Mutations in a nanobody against a predicted nucleotidyltransferase from Sulfobacillus thermosulfidooxidans

The surface that the binder covers is built mainly from helices, with a few loop residues at its edge. Small and medium apolar side chains form its middle, while glutamines, a histidine and several acids surround them. It belongs to a predicted nucleotidyltransferase from Sulfobacillus thermosulfidooxidans, and the chain used here may be one domain of that protein. All structures and binding effects described below are computed, not measured.

Target sequence: MLHPVIVQHLDALRALCEQEQISQCVIFGSATRTDFRAGISDVDIIVTFEPDQVVTAFRLSRLAQTISQIVGHSVDLHTWSEIHPKIQSIIKRNGVTIFERRAG

Starting nanobody: QVQLQESGGGLVQAGGSLRLSCAASGITLSKYLMAWYRQTPGKQRERIAIILTNGYTIYVDSVKGRFTISRDDAKNTMYLQMNSLIPEDTAVYYCNLNNPGGKETEEFWGRGTQVTVSS

Here is the predicted structure of the unmutated complex.
């Protein structure tokens, strides 16, 4: 369950995903729990880009800053490859997928 | 005191264009997340275009490529250029400012301007 501060901007986040050629966006961590503190907590996000996209540290940094301007919280942006396999399992079980580009 | 005033609405034929303006007094627009919403009777307001404090723009699919949000900081005014209008664009259009901090909700709304697109 996403914190209401995040929910109020889902329309903008989804539109951003479309514009940035993102194929999947998953929110995890405190933003999916009741211990999230508005104006204080970081928002943890995993993004997957379309397969033909070049993913650089600069692109990820700029995307994190852009998302932060939308939601009003610092954003920790990750890719799945950066996440330890055991933690990936937890995120796949407990994370909230807010955007996923449909096949076809 | 803060006031937002939309203008530029009206009746236009399908395929036509309109430019909406949102003039602000009592507040500096560029400090806020700025957006245009629209609302048809019986539906919730839909945020269709956003311009962030750094100038990055975001659009919903239904208007992408046809509408352009912009701002003129010297005039403290936000705009929505609406091209290739279709009857489904008929709505009351509102400008909105939102606090980018997210800690407390601070929102300001204009009174709205009617856009009617005839077939």
């Amino acid at each position: 369950m996403l914190h209401p501060v995040i929910v109020q901007h889902l329309d903008a986040l989804r539109a951003l995903c479309e514009q940035e050629q993102i194929s999947q966006c998953v929110i995890f961590g405190s933003a999916t729990r009741t211990d999230f503190r508005a104006g204080i907590s970081d928002v943890d996000i995993i993004v997957t880009f379309e397969p033909d996209q070049v993913v650089t540290a600069f692109r990820l940094s700029r995307l994190a800053q852009t998302i932060s301007q939308i939601v009003g919280h610092s954003v920790d942006l990750h890719t799945w490859s950066e996440i330890h396999p055991k933690i990936q399992s937890i995120i796949k079980r407990n994370g909230v997928t807010i955007f996923e580009r449909r096949a076809g | 005191q803060v006031q937002l005033q939309e203008s530029g609405g009206g009746l236009v034929q399908a395929g036509g264009s309109l430019r909406l303006s949102c003039a602000a007094s009592g507040i500096t627009l560029s400090k806020y997340l700025m957006a245009w919403y629209r609302q048809t009777p019986g539906k919730q307001r839909e945020r269709i275009a956003i311009i962030l404090t750094n100038g990055y723009t975001i659009y919903v699919d239904s208007v992408k490529g046809r509408f352009t949000i912009s701002r003129d900081d010297a005039k403290n005014t936000m705009y929505l250029q609406m091209n290739s209008l279709i009857p489904e664009d008929t709505a009351v259009y509102y400008c909105n400012l939102n606090n980018p901090g997210g800690k407390e909700t601070e929102e300001f709304w204009g009174r709205g301007t009617q856009v009617t697109v005839s077939s």

Residues are numbered sequentially along each chain as shown. In the starting nanobody, CDR2 does most of the work. Its I50 packs on target A12, L52 on I70, and I58 on A15 and I70. Y56 packs on L16 and T66 and hydrogen-bonds to E20, while the backbones of T57 and Y59 hydrogen-bond to Q19. From the framework, R47 forms a salt bridge with target D11 and hydrogen bonds with H9 and the backbone of Q8. Binder D61 lies near target E18, a pairing of like charges. In CDR3, K103 packs on G39. This nanobody is the first working design, and each design below changes one residue of the working design of the moment.

1. The mutation I50R, in CDR2, gives a design that ranks far worse, and the starting nanobody remains the working design. I50 rests on target A12, a small apolar residue. With R50 the model no longer places the binder with confidence, so there are no new contacts to compare. A likely reason is that a long, charged side chain suits this apolar spot poorly.

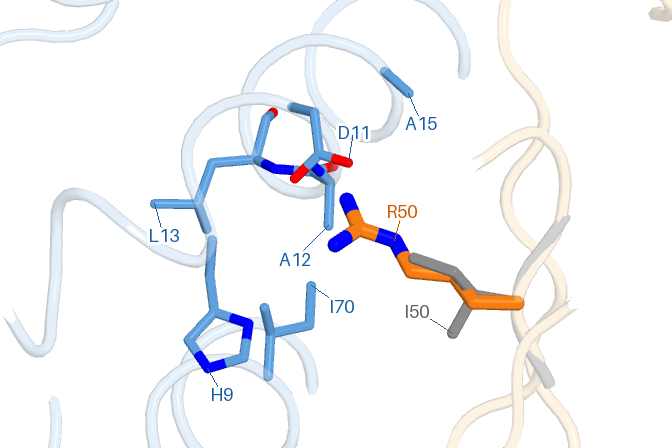
Close-up of I50R laid onto the earlier design's pose, with the old side chain gray, the new one orange and target residues blue, among them D11, A12 and I70. Throughout, dashed lines are the polar contacts of just the one model drawn; the text follows the consensus of the predictions, so the two can differ.

2. L52Y, also in CDR2, is predicted to bind far more weakly, so the working design is unchanged. L52 packs on target I70 before the mutation. The tyrosine variant has no reliable predicted pose, which leaves its contacts unknown. The larger, partly polar ring may simply be too big for the space leucine occupies.

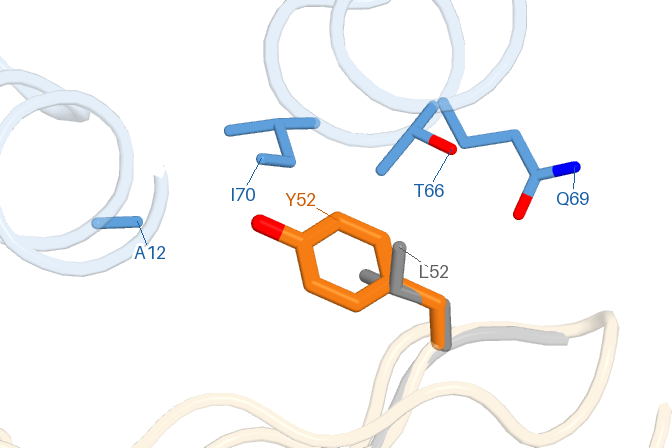
Close-up of L52Y laid onto the earlier design's pose, with target residues A12, T66, Q69 and I70.

3. At the same position, L52V ranks far better and becomes the working design. V52 keeps the packing on I70 and adds T66 and Q69. Its neighbor N54 now hydrogen-bonds to T66 and, through both side chain and backbone, to Q69, although I58 gives up its packing on I70. The smaller valine probably lets this part of CDR2 settle closer to the target, bringing polar N54 within reach of polar partners.

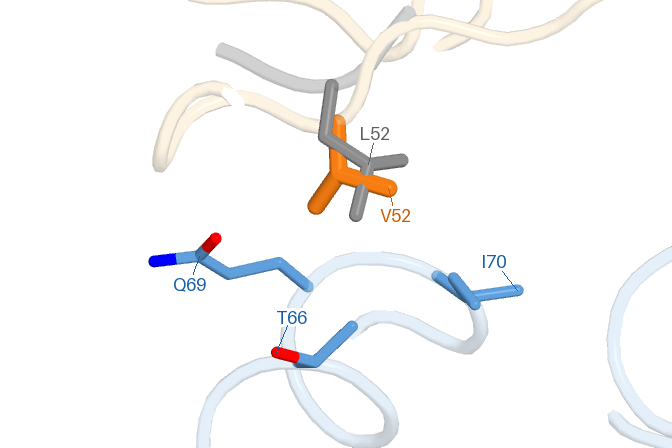
Close-up of L52V with target residues T66, Q69 and I70.

4. The next design carries I58V, toward the end of CDR2, and ranks far worse; V52 stays in the working design, as does I58. The listed contacts hardly account for so large a drop: V58 still packs on target A15 and even adds L16, while V52 loses T66. Valine is smaller than isoleucine, so it may fill the apolar surface less completely.

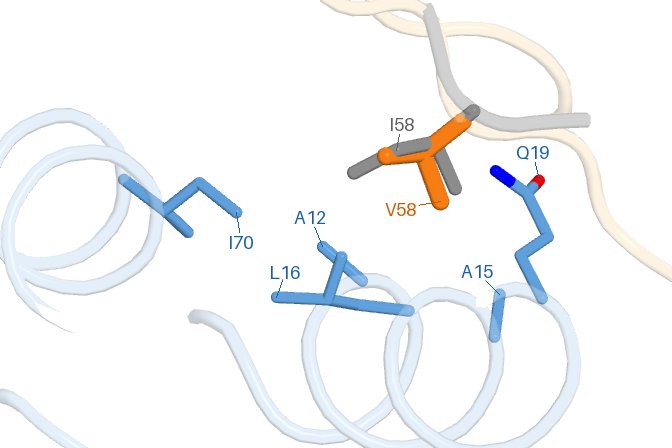
Close-up of I58V with target residues A12, A15, L16, Q19 and I70.

5. N98S, in CDR3, ranks about the same as the working design, which is retained. N98 makes only marginal contact with target H9, and S98 has no lasting contact at all. The hydrogen bond from the N54 side chain to Q69 also disappears, without a visible penalty in the ranking. With so little resting on N98, exchanging one small polar side chain for another plausibly matters little.

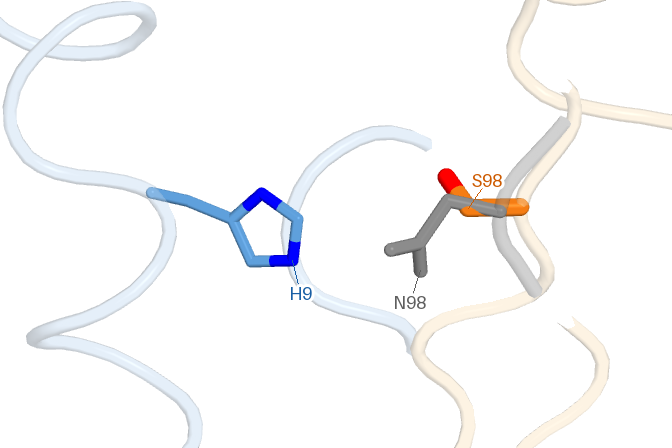
Close-up of N98S with target residue H9.

6. I50W returns to the CDR2 position facing A12, this time with a large aromatic residue, and is predicted to bind far more weakly. The working design keeps I50. As with arginine here, the model finds no pose it can trust, so the loss cannot be traced to particular contacts. Both replacements are bulkier than isoleucine, which suggests that room beside A12 is limited.

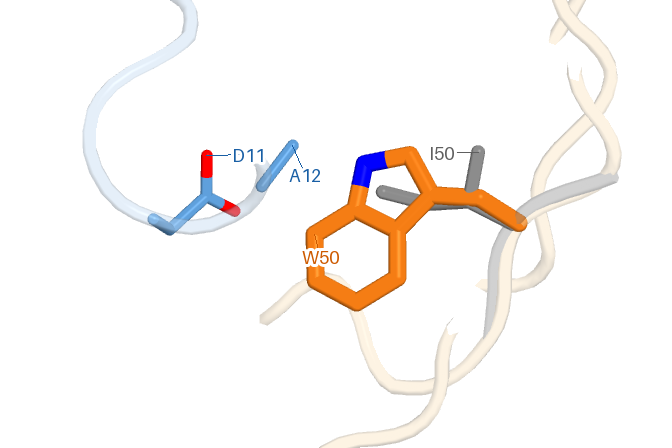
Close-up of I50W laid onto the earlier design's pose, with target residues D11 and A12.

7. With T53I, in CDR2, the design ranks better and is carried forward. T53 hydrogen-bonds to target Q69; I53 gives up that bond and packs on Q69 instead. N54 exchanges its side-chain hydrogen bond to Q69 for one to Q65, and P100 of CDR3 gains packing on Q69. Isoleucine offers more apolar surface than threonine, and this may be worth more here than the single hydrogen bond.

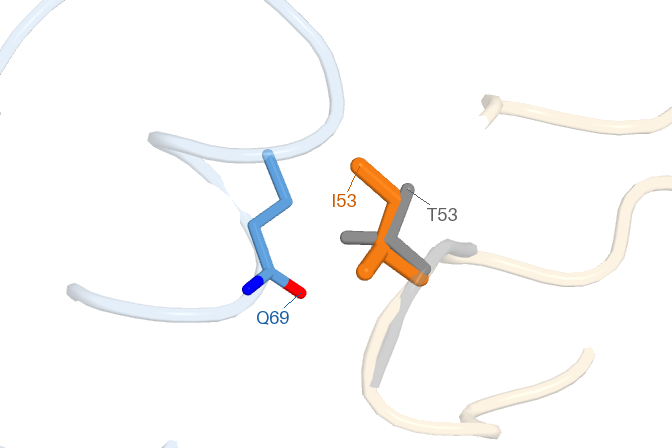
Close-up of T53I with target residue Q69.

8. N54D, the neighboring CDR2 position, is predicted to bind more tightly and becomes the working design. N54 hydrogen-bonds to target Q65 and T66, packs on Q69 and holds it with a backbone hydrogen bond. D54 keeps both contacts with Q69 and adds a side-chain hydrogen bond to it, but loses Q65 and T66. Elsewhere, I58 gains L16 and I70, and P100 gains V71, whereas V52 loses T66 and I70 and I53 no longer packs on Q69. The added apolar contacts of I58 and P100 may outweigh these losses, though the balance is mixed.

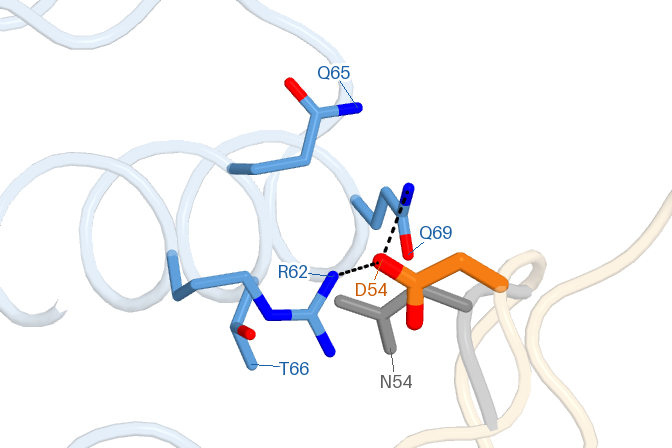
Close-up of N54D with target residues R62, Q65, T66 and Q69.

9. In CDR3, P100N ranks worse, leaving P100 in the working design. The proline packs on target I70, V71 and G72. Asparagine keeps V71 and G72 and forms hydrogen bonds to the backbone of Q69 and I70, but its packing on I70 is gone. The new polar contacts evidently do not compensate in the prediction, perhaps because this patch favors an apolar side chain.

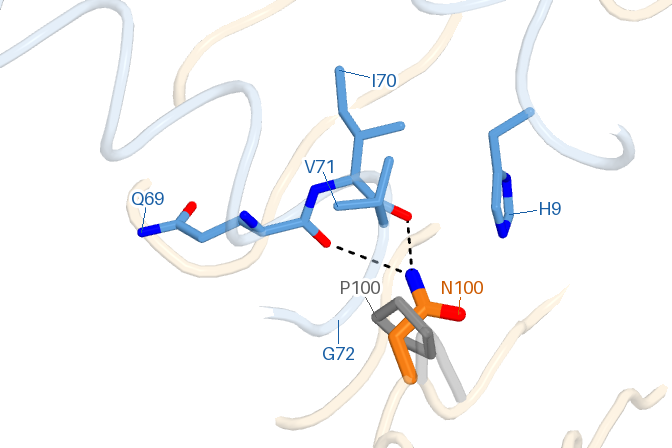
Close-up of P100N with target residues H9, Q69, I70, V71 and G72.

10. The mutation Y59N, at the end of CDR2, is predicted to weaken binding, and the working design stays as it is. The one listed contact, a hydrogen bond from the binder's backbone to target Q19, is the same before and after. Contacts therefore do not explain the result. Loss of the aromatic ring is the obvious chemical change, and the ring may help support the loop from within the binder.

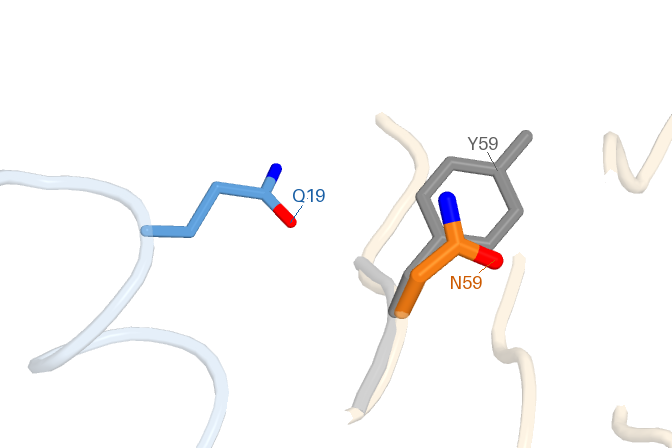
Close-up of Y59N with target residue Q19.

11. D54I puts an apolar residue where the working design has its aspartate, and it ranks far worse; D54 is kept. I54 retains the backbone hydrogen bond to target Q69 and the packing on it, and adds packing on Q65, but the side-chain hydrogen bond to Q69 is lost. Losses also appear further away: L33 leaves I70, R47 drops its bond to the backbone of Q8, and Y56 drops its bond to Q19. Gains by V52 on T66 and Y56 on E20 do not offset them. An apolar side chain probably suits these polar surroundings less well.

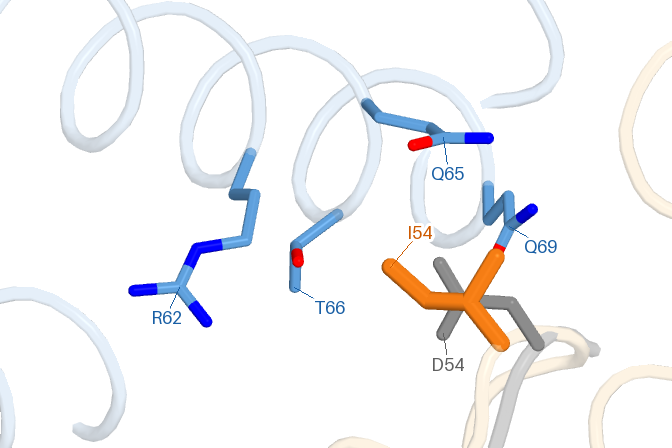
Close-up of D54I with target residues R62, Q65, T66 and Q69.

12. V52L restores the leucine of the starting nanobody and ranks worse, so V52 remains. Leucine keeps the packing on target Q69 and even regains I70, yet I58 loses L16. More contact at position 52 thus does not bring a better prediction. The extra size of leucine may disturb how the rest of CDR2 fits.

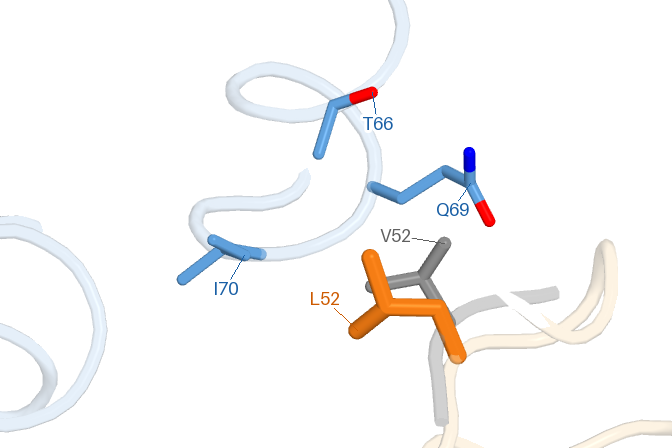
Close-up of V52L with target residues T66, Q69 and I70.

13. N98R, in CDR3, is predicted to bind far more weakly, and the working design is again unchanged. N98 only grazes target Q8 and H9, and R98 reaches no more than the edge of H9. The larger changes lie elsewhere: R47 loses its bond to the backbone of Q8, and D54 loses both hydrogen bonds to Q69, while L33 gains packing on Q69. A long, charged side chain probably disturbs a spot where a small one is tolerated.

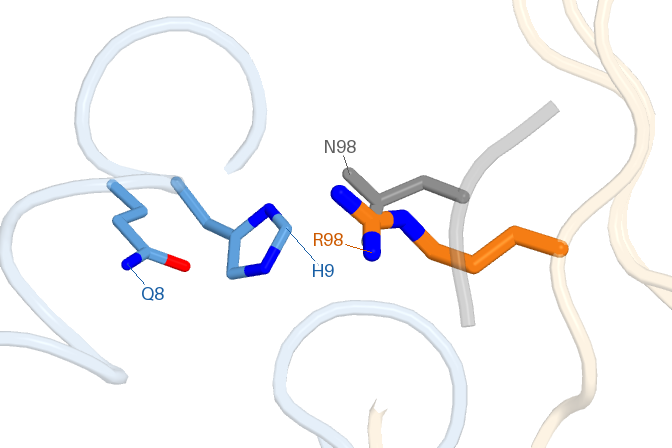
Close-up of N98R with target residues Q8 and H9.

14. I58L, in CDR2, ranks far worse, and isoleucine stays in place. I58 packs on target A15, L16 and I70. L58 holds L16 but trades A15 and I70 for A12 and Q19, and L33 also loses I70, though V52 regains it. Leucine is as apolar as isoleucine and about as large, so the difference is probably one of shape.

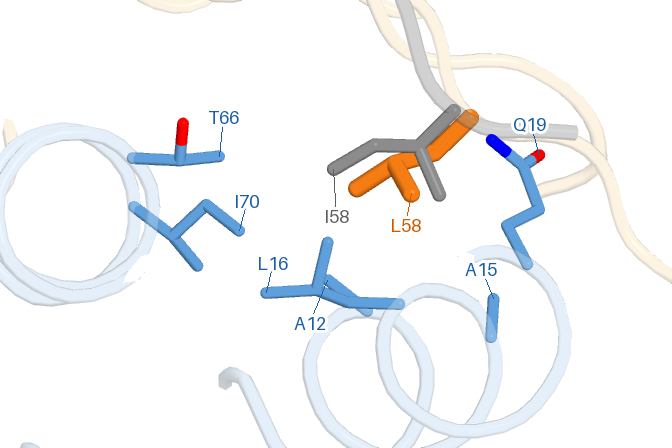
Close-up of I58L with target residues A12, A15, L16, Q19, T66 and I70.

15. Y59R ranks worse, and Y59 is retained. The backbone hydrogen bond to target Q19 persists, and V52 gains packing on I70, so the contacts again offer no explanation. Like asparagine at this position, arginine removes the aromatic ring, which fits the idea that the ring matters inside the binder.

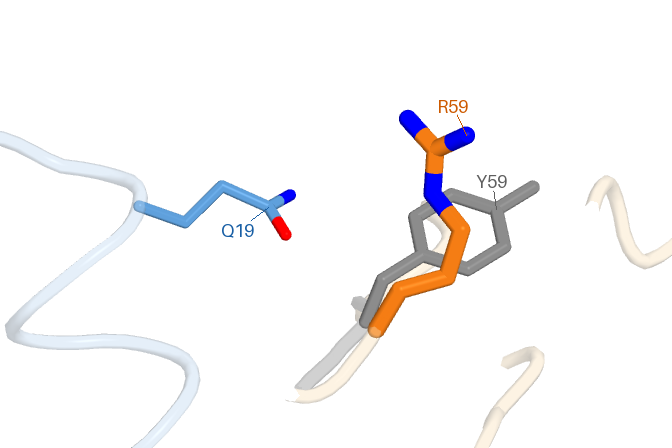
Close-up of Y59R with target residue Q19.

16. The mutation L33N, in CDR1, is predicted to bind far more weakly, so the working design keeps L33. Leucine packs on target I70; asparagine instead hydrogen-bonds to the backbone of Q69. The side-chain bond of D54 moves from Q69 to T66, Y56 loses Q19, and I58 loses I70, while V52 gains T66 and I70. A polar side chain is likely a poor replacement for leucine against apolar I70.

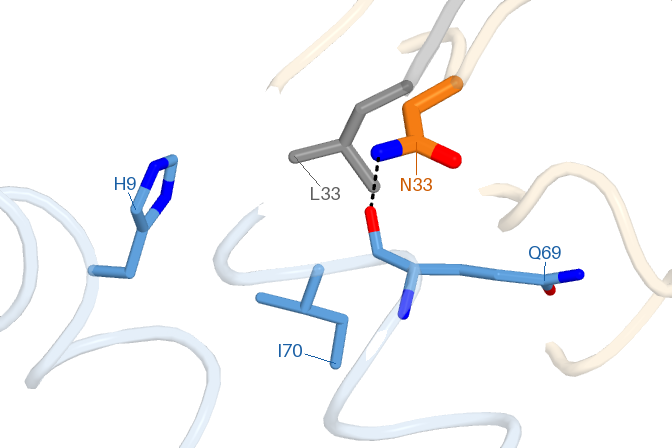
Close-up of L33N with target residues H9, Q69 and I70.

17. I58E, in CDR2, ranks far worse and is not carried forward. I58 packs on target A15, L16 and I70, whereas the glutamate variant has no dependable predicted pose and so no contacts to read. Placing a negative charge against this apolar surface is the likely problem.

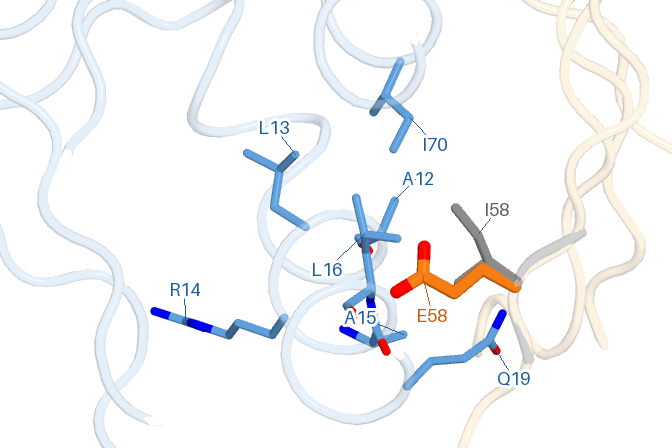
Close-up of I58E laid onto the earlier design's pose, with target residues including A15, L16, Q19 and I70.

The best design overall is the one from paragraph 8, which carries L52V, T53I and N54D. It ranks far better than the starting nanobody, and its predicted interface is confident.

Final sequence: QVQLQESGGGLVQAGGSLRLSCAASGITLSKYLMAWYRQTPGKQRERIAIIVIDGYTIYVDSVKGRFTISRDDAKNTMYLQMNSLIPEDTAVYYCNLNNPGGKETEEFWGRGTQVTVSS

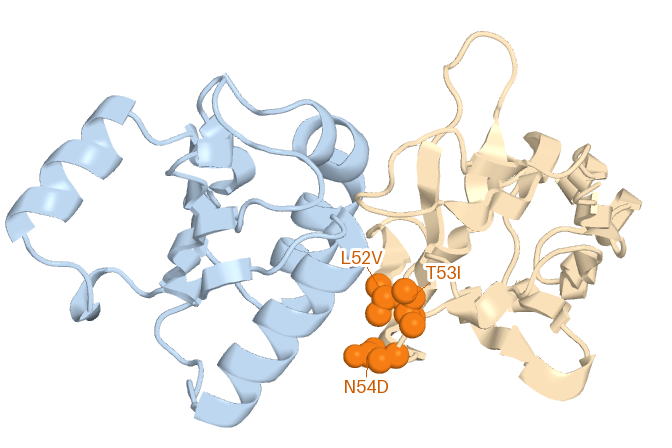
The whole final complex, with the target pale blue, the binder pale orange and the side chains that differ from the start shown as orange spheres.

For this target, the predictions favor a binder whose CDR2 lies closely along the helices. Apolar side chains belong over A12, A15, L16 and I70, and their shape matters: I58 outranks valine, leucine and glutamate, and I50 outranks the bulkier arginine and tryptophan. Position 52 favors compact valine over leucine or tyrosine. L33 and P100 are better apolar than as asparagine. Beside Q69, isoleucine at 53 improves on threonine, the only comparison made there, and at 54 aspartate is favored over asparagine and, by a wider margin, over isoleucine. Y59 is best left aromatic, for reasons the contacts do not reveal, while N98 accepts serine but not arginine. R47, paired with D11, and Y56, which reaches L16, T66, Q19 and E20, are present throughout but never varied, so their importance is inferred from contacts alone. What to avoid is bulk beside A12, polar or charged groups against the apolar center, and the assumption that more contacts at one position mean a better design.